Researcher: The target is a TAZ-type domain-containing protein from Agaricomycetidae.

Target sequence: MCQQMAEGTRWTKCMHFQRHLVVAIVDCSLKTCSRSLQHPKGCRDPGCIQNFGEEIQKDVDSVDEYCFACRAAQDRARRNTSS

Starting minibinder: SRIYFLRYDREEVRAVVFYFARRAGLSSEEAEEIFEKVLEKLPDEDGLYSSEDVHEAIREFIREFRRERQ

This is the structural model for those sequences.
Amino acid sequence: MCQQMAEGTRWTKCMHFQRHLVVAIVDCSLKTCSRSLQHPKGCRDPGCIQNFGEEIQKDVDSVDEYCFACRAAQDRARRNTSS
Amino acid sequence: SRIYFLRYDREEVRAVVFYFARRAGLSSEEAEEIFEKVLEKLPDEDGLYSSEDVHEAIREFIREFRRERQ
Repeated sequence: MCQQMAEGTRWTKCMHFQRHLVVAIVDCSLKTCSRSLQHPKGCRDPGCIQNFGEEIQKDVDSVDEYCFACRAAQDRARRNTSS
Repeated sequence: SRIYFLRYDREEVRAVVFYFARRAGLSSEEAEEIFEKVLEKLPDEDGLYSSEDVHEAIREFIREFRRERQ
């Protein structure tokens, strides 16, 4: 199946990937994959592959911090423990 | 396998510019300035922009701003 290539930031303290944009498609070249350019136009066969495979992640930025979601969770946990 | 590249509209370019500008410590006003410079520098093909061209332009303009602040 086709794969999406995404560029993003790797937050190296938590190793989370923050996607900025999907920048490319790796085309599997299968006529039975609806995401492929080789798929017949106008095909409505529900048996054709509809999903992308595993995302290919390209780190265009690397930051040695926790991502925003992890920082928010840490802040919530801190408030709940009444320091 | 073949790779084909997607292209950004202006709103997607703006979002990426603002993300990197804020990470570099720039203000919203400075981010807007960089966004305008990026759009002015890059070829406009039916309102769409190449990902590689956008990221290259962002890196150069942010590098310029950071040098002036140091």

All structures and outcomes here are computed, not measured.

The binder's I3, in its first strand, rests against target V26. Does I3M help or harm binding?

Modeller: Neither, in the prediction. Methionine reaches target M5 and A24 as well as V26, but extra contact brings no advantage. The starting sequence remains the working design.

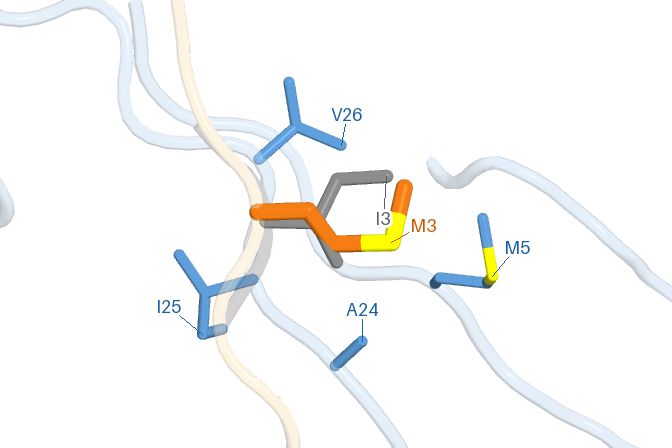
I3M near target M5, A24 and V26, with the old side chain gray, the new orange and target residues blue. Throughout, dashed lines are the polar contacts of just the one model drawn; the text follows the consensus of the predictions, so the two can differ.

Researcher: Binder loop residue Y8 touches target L21 and V23, and E12 in the first helix touches L21. Is the complex more or less stable with Y8R/E12W?

Modeller: Less stable, as modelled, with no reliable pose. Replacing an aromatic ring with a charge may suit this hydrophobic patch poorly, but the bulky tryptophan could also be responsible.

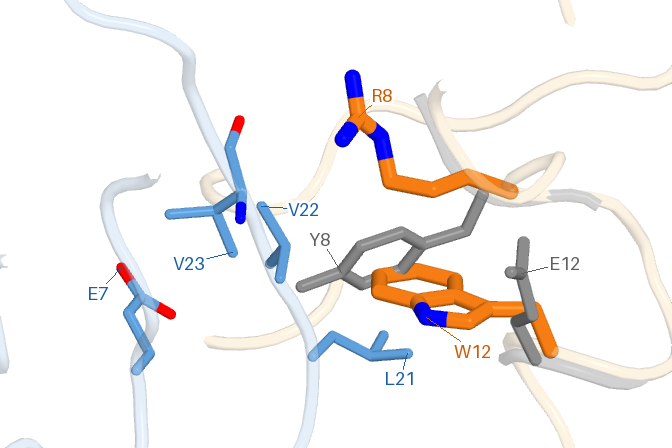
Y8R/E12W laid onto the earlier pose, near target L21 and V23.

Researcher: The binder's strand residue F5 lies against target A24. What would you expect F5N to do to binding strength?

Modeller: Probably nothing. The predicted placement is uncertain, so contacts cannot explain why this small polar residue is tolerated.

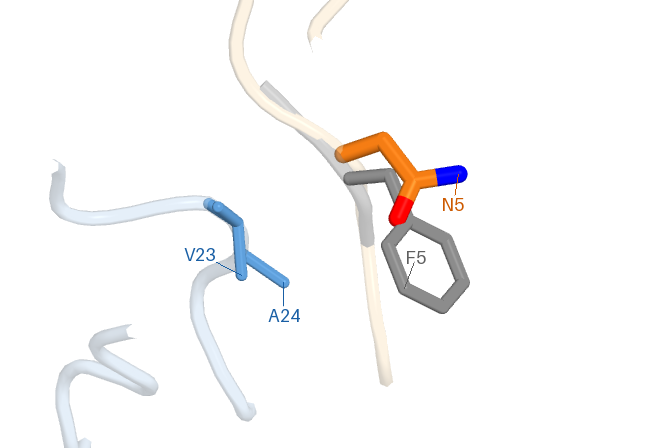
F5N beside target V23 and A24.

Researcher: Binder Y4 pairs its backbone with target I25 and touches I25, D27 and L37. S51, in the third helix, touches target V23. What does Y4V/S51H do to affinity?

Modeller: It leaves predicted affinity about unchanged. Valine keeps only the backbone bond, while histidine retains V23 and hydrogen-bonds to target E7. Gain and loss may cancel.

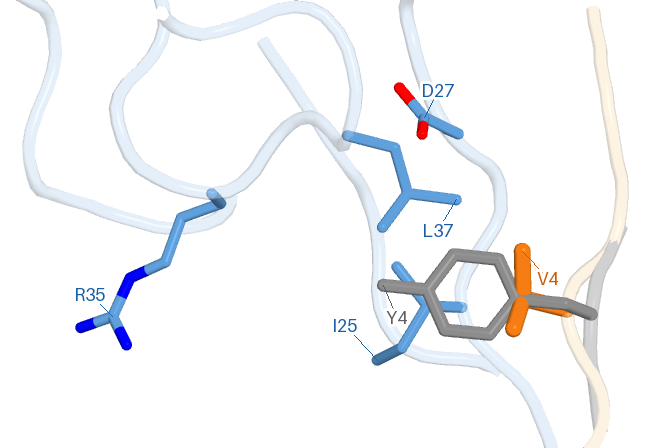
Y4V near target I25, D27 and L37.

Researcher: Binder S1 grazes target V26 through S29. Strand residue L6 touches target V22, V23 and I25, pairing its backbone with V23. How does S1Q/L6I rank against the working design?

Modeller: Level in predicted binding, though the pose is unreliable. Isoleucine plausibly preserves the hydrophobic character these neighbours offer to match.

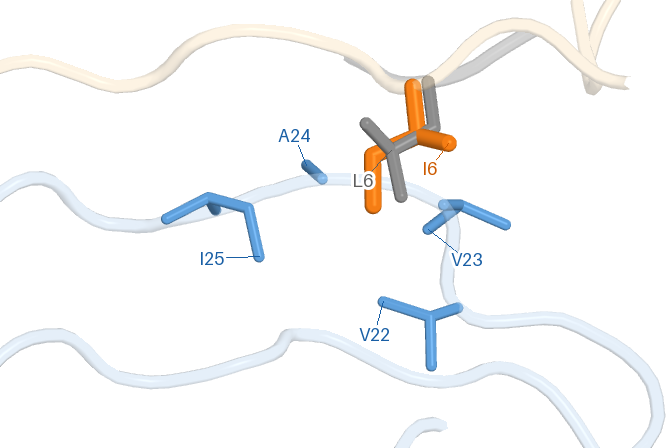
L6I among target V22, V23 and I25.

Researcher: Binder R2 makes a backbone hydrogen bond with target D27, and F5 touches A24. Does R2E/F5L help or harm?

Modeller: Neither, by prediction. Leucine only brushes target V23 and A24. Glutamate keeps the D27 bond, presumably because backbone pairing depends little on side-chain charge.

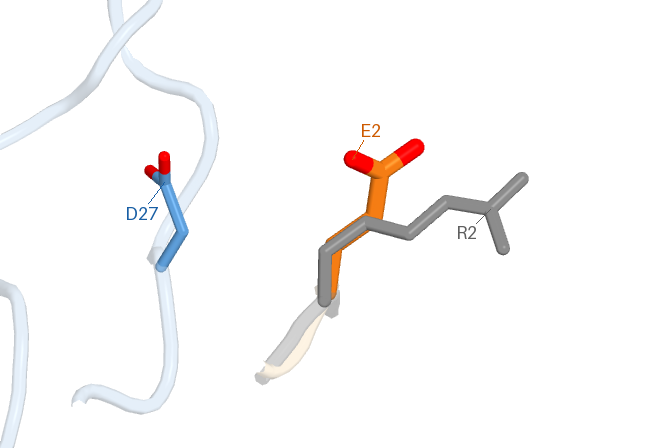
R2E beside target D27.

Researcher: Take that same D27 backbone partner and the binder isoleucine against target V26. How stable is the complex with R2E/I3R?

Modeller: Less stable in the model, with no dependable pose. Since R2E is tolerated alongside F5L, suspicion falls on I3R, which puts a charge by a hydrophobic surface.

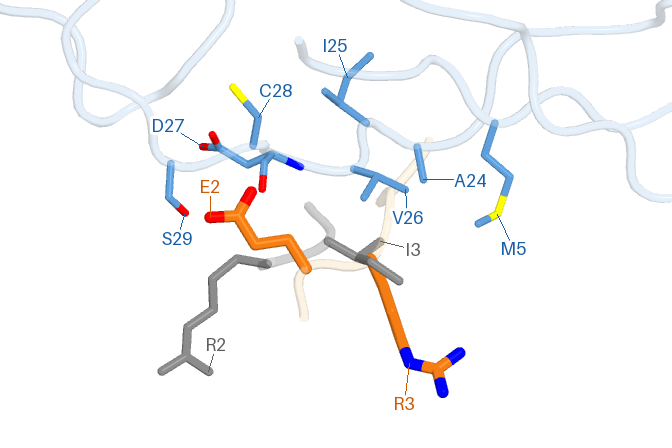
R2E/I3R laid onto the earlier pose, near target V26 and D27.

Researcher: In the binder's first helix, Y19 hydrogen-bonds to target T9 and touches H20. E40, in the second, has no lasting target contact. What should Y19L/E40R do to binding strength?

Modeller: Probably nothing, the prediction says. Leucine loses the T9 bond but touches target Q18 and H20, and R40 stays unengaged. The tyrosine hydroxyl appears dispensable.

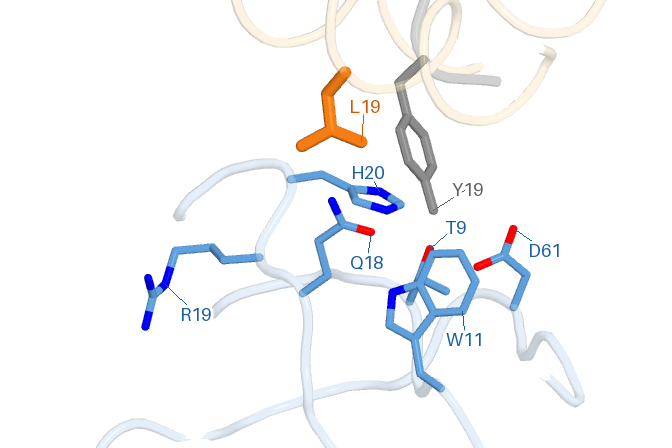
Y19L near target T9, Q18 and H20.

Researcher: Binder I3 touches target V26, while the first helix's R23 forms a salt bridge with target D61 and touches V63. What does I3V/R23Q do to affinity?

Modeller: Computed affinity stays about the same. Valine makes only glancing contacts, and glutamine meets target F68. The lost salt bridge seems inessential.

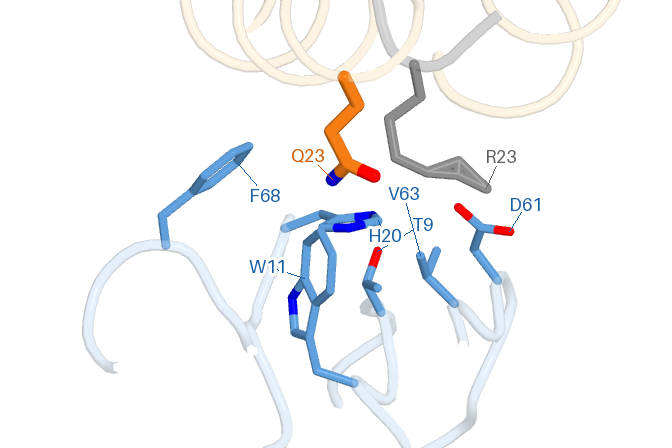
R23Q near target D61, V63 and F68.

Researcher: Binder L6 sits among target V22, V23 and I25. Where does L6R rank?

Modeller: Below the working design in predicted binding, without a trustworthy pose. This substitution stands alone, and the likely problem is a long, charged side chain among hydrophobic ones.

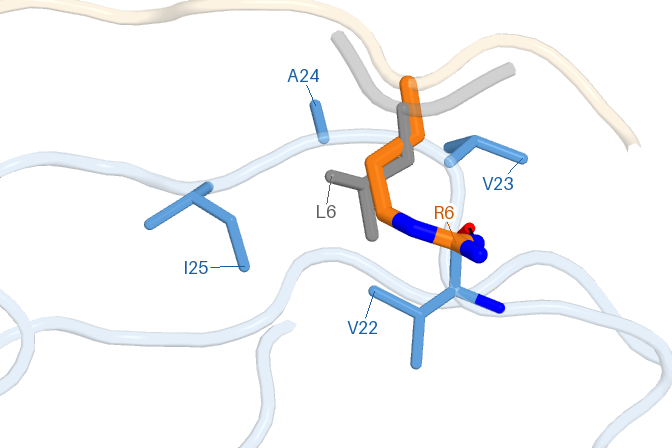
L6R beside target V22, V23 and I25.

Researcher: Binder Y4 and L6 pair with target I25 and V23, and F20 in the first helix touches target H20. Does Y4W/L6K/F20Y help or harm?

Modeller: It harms predicted binding, and the pose is unresolved. Lysine may repeat arginine's problem at position 6, though either aromatic substitution could contribute.

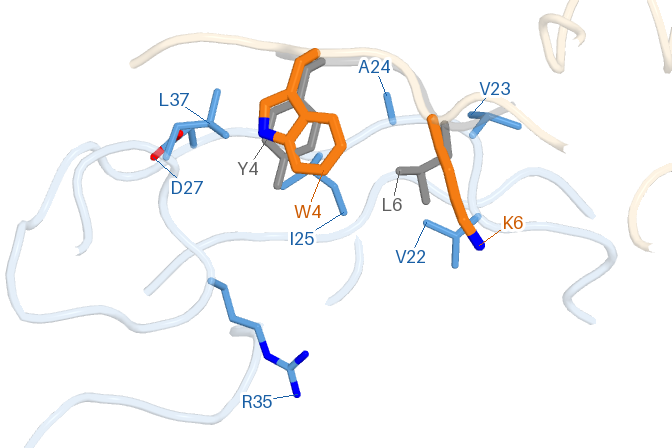
Y4W/L6K along target V23, I25, D27 and L37.

Researcher: Return to binder S1, skimming target V26 through S29, and L6, against V22, V23 and I25. Does S1N/L6I change the complex's stability?

Modeller: It is predicted to be about equally stable. Asparagine touches target V26, and isoleucine keeps leucine's contacts while adding A24. The two hydrophobic residues look interchangeable here.

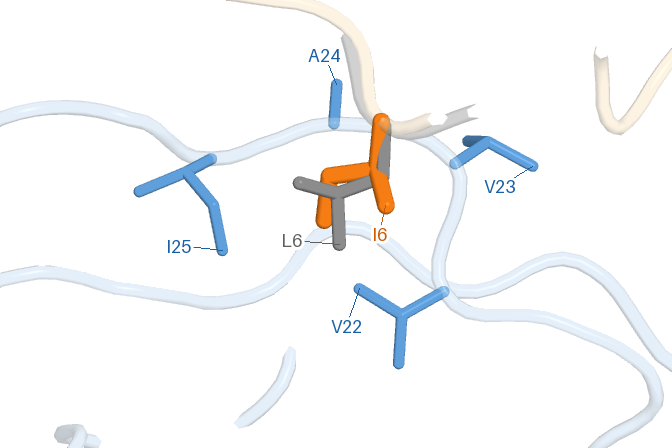
L6I against target V22 through I25.

Researcher: Binder Y4 lies over target I25, D27 and L37, and S51 meets V23. What do you expect of Y4R/S51A?

Modeller: Much stronger predicted binding, so this becomes the working design. Arginine keeps the backbone bond and the I25 and L37 contacts, adding a salt bridge with D27. Alanine still touches V23. The pose shifts: binder R23 loses target D61, and binder E52 approaches both target K58 and the like-charged E7. Arginine's hydrocarbon stem and charged tip plausibly suit this mixed site, but neither substitution is isolated.

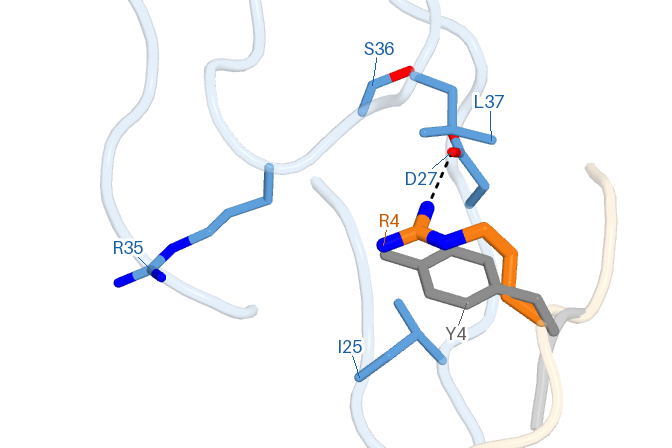
Y4R near target I25, D27 and L37.

Researcher: Binder F20 leans on target H20. What does F20M do to affinity?

Modeller: It raises predicted affinity and is carried forward. Methionine still touches H20, while binder I3, L6 and V16 gain contacts with target M5, I25 and L21, respectively. The salt bridge to target K58 disappears. A flexible side chain may let the surfaces settle together better than a rigid ring does.

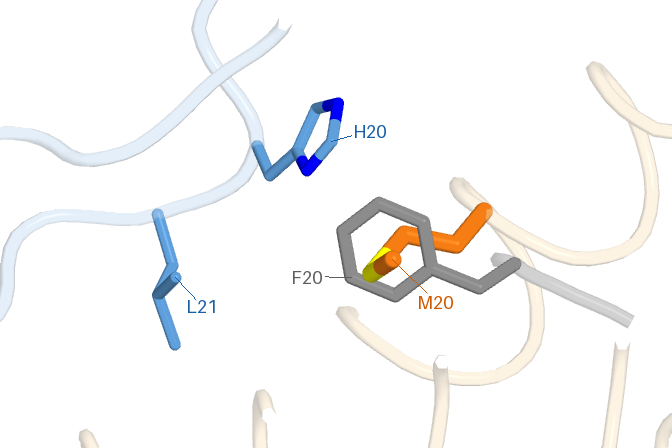
F20M beside target H20 and L21.

Researcher: Binder Y19 now hydrogen-bonds to target R19's backbone, and binder R23 touches target F68. E52, in the third helix, lies by target V23 and E7. How does Y19L/R23I/E52R rank?

Modeller: Above the working design in predicted binding, and it takes over. Leucine touches target H20, isoleucine nestles against T9, W11 and Q18, and binder R22 picks up F68. R52 has no persistent partner. Hydrophobic contact and relief of repulsion from E7 could both help, but their shares are unknown.

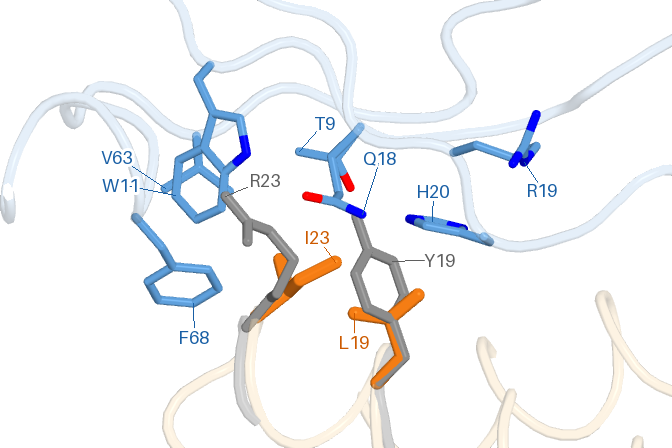
R23I/Y19L near target T9, W11, Q18 and H20, with the old binder laid onto the new pose.

Researcher: Binder R2 pairs with target D27's backbone. H55, in the third helix, hydrogen-bonds to target E7 and H20 and touches L21 and V60. Does R2K/H55M help or harm?

Modeller: It harms binding in the model and is dropped. Lysine preserves the backbone bond, but methionine retains only contact with H20 and L21. Losing histidine's hydrogen bonds is the likelier cause.

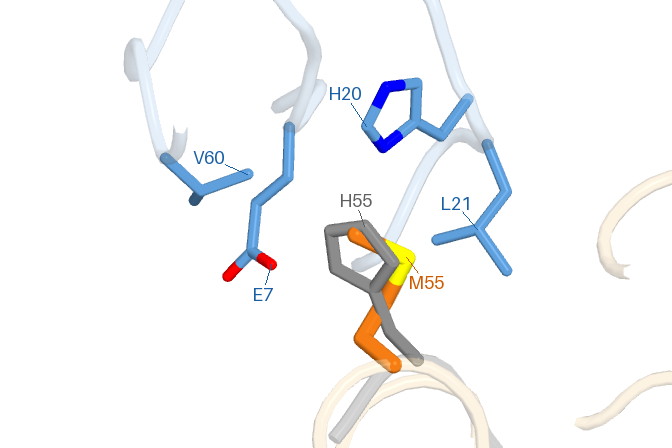
H55M among target E7, H20, L21 and V60.

Researcher: Binder S1 brushes target V26, D27 and S29, and L19 touches H20. Is the complex more or less stable with S1T/L19F?

Modeller: Less stable, by prediction. Threonine just grazes D27. Phenylalanine trades H20 for target Q18, which binder I23 loses. A ring may crowd that neighbour, though S1T is not excluded.

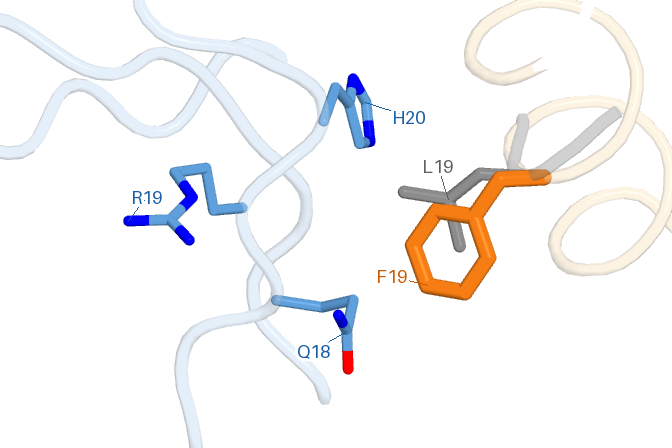
L19F near target Q18 and H20.

Researcher: Binder R2 bonds to target D27's backbone, and L6 now spans V22 through I25. What would R2Y/L6N do to binding strength?

Modeller: Probably nothing, as computed. Tyrosine adds contact and hydrogen bonding with D27. Asparagine loses A24 and I25 but keeps the V23 pairing and bonds to V22's backbone. Position 6 can apparently accept a small, neutral polar residue, perhaps with compensation from tyrosine.

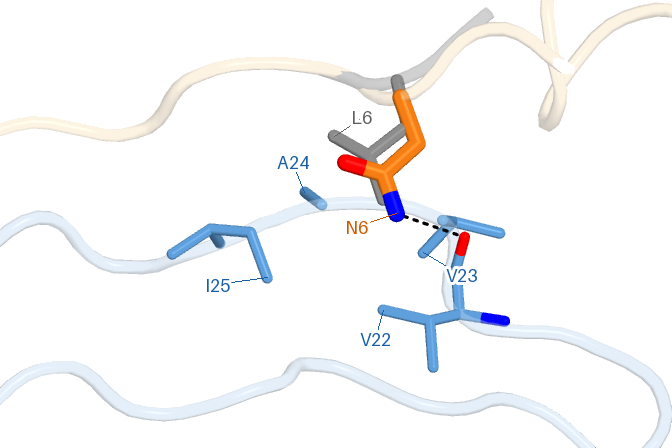
L6N along target V22 through I25.

Researcher: Binder M20 touches target H20, and R59, in the third helix, touches target V60 and hydrogen-bonds to its backbone. What does M20Q/R59M do to affinity?

Modeller: Predicted affinity is essentially unchanged, so the working design stays. Glutamine adds a hydrogen bond to H20, while methionine keeps the V60 contact without its bond. These may offset each other.

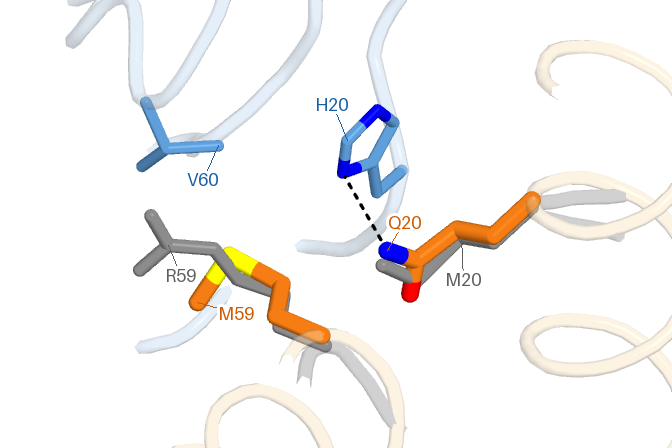
M20Q/R59M beside target H20 and V60.

Researcher: Which design is best overall?

Modeller: The one carrying Y4R/Y19L/F20M/R23I/S51A/E52R, with a confidently modelled interface and far better predicted binding than the start: SRIRFLRYDREEVRAVVFLMARIAGLSSEEAEEIFEKVLEKLPDEDGLYSARDVHEAIREFIREFRRERQ

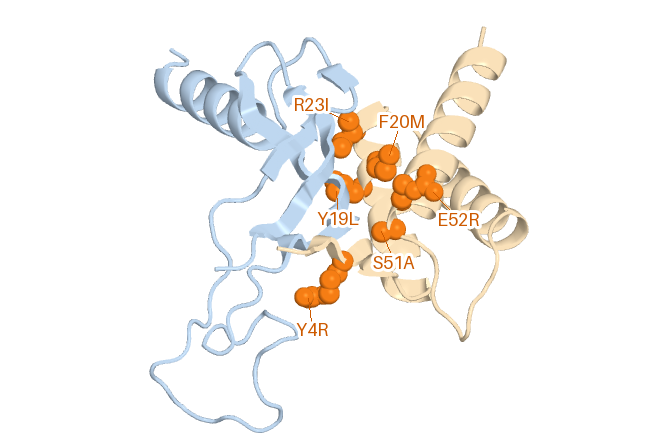
The final complex, target pale blue and binder pale orange, with substituted side chains as orange spheres.

Researcher: What does this target want from a binder?

Modeller: The predictions favor a strand pairing binder positions 2, 4 and 6 with target D27, I25 and V23. Position 2 tolerates varied side chains, while arginine at 4, introduced with alanine at 51, complements D27. Hydrophobic residues suit 3 and 6, although asparagine can pass at 6, and Y8 covers target L21.

On the helices, they favor leucine at 19 and flexible methionine at 20 against target H20, isoleucine at 23 by W11, and histidine at 55 bonding to E7 and H20.

They disfavor long, positive side chains at 6. With less certainty, since these substitutions come in combinations, they also argue against arginine at 3 or 8, phenylalanine at 19, an acid at 52 near target E7, and losing the hydrogen bonds at 55.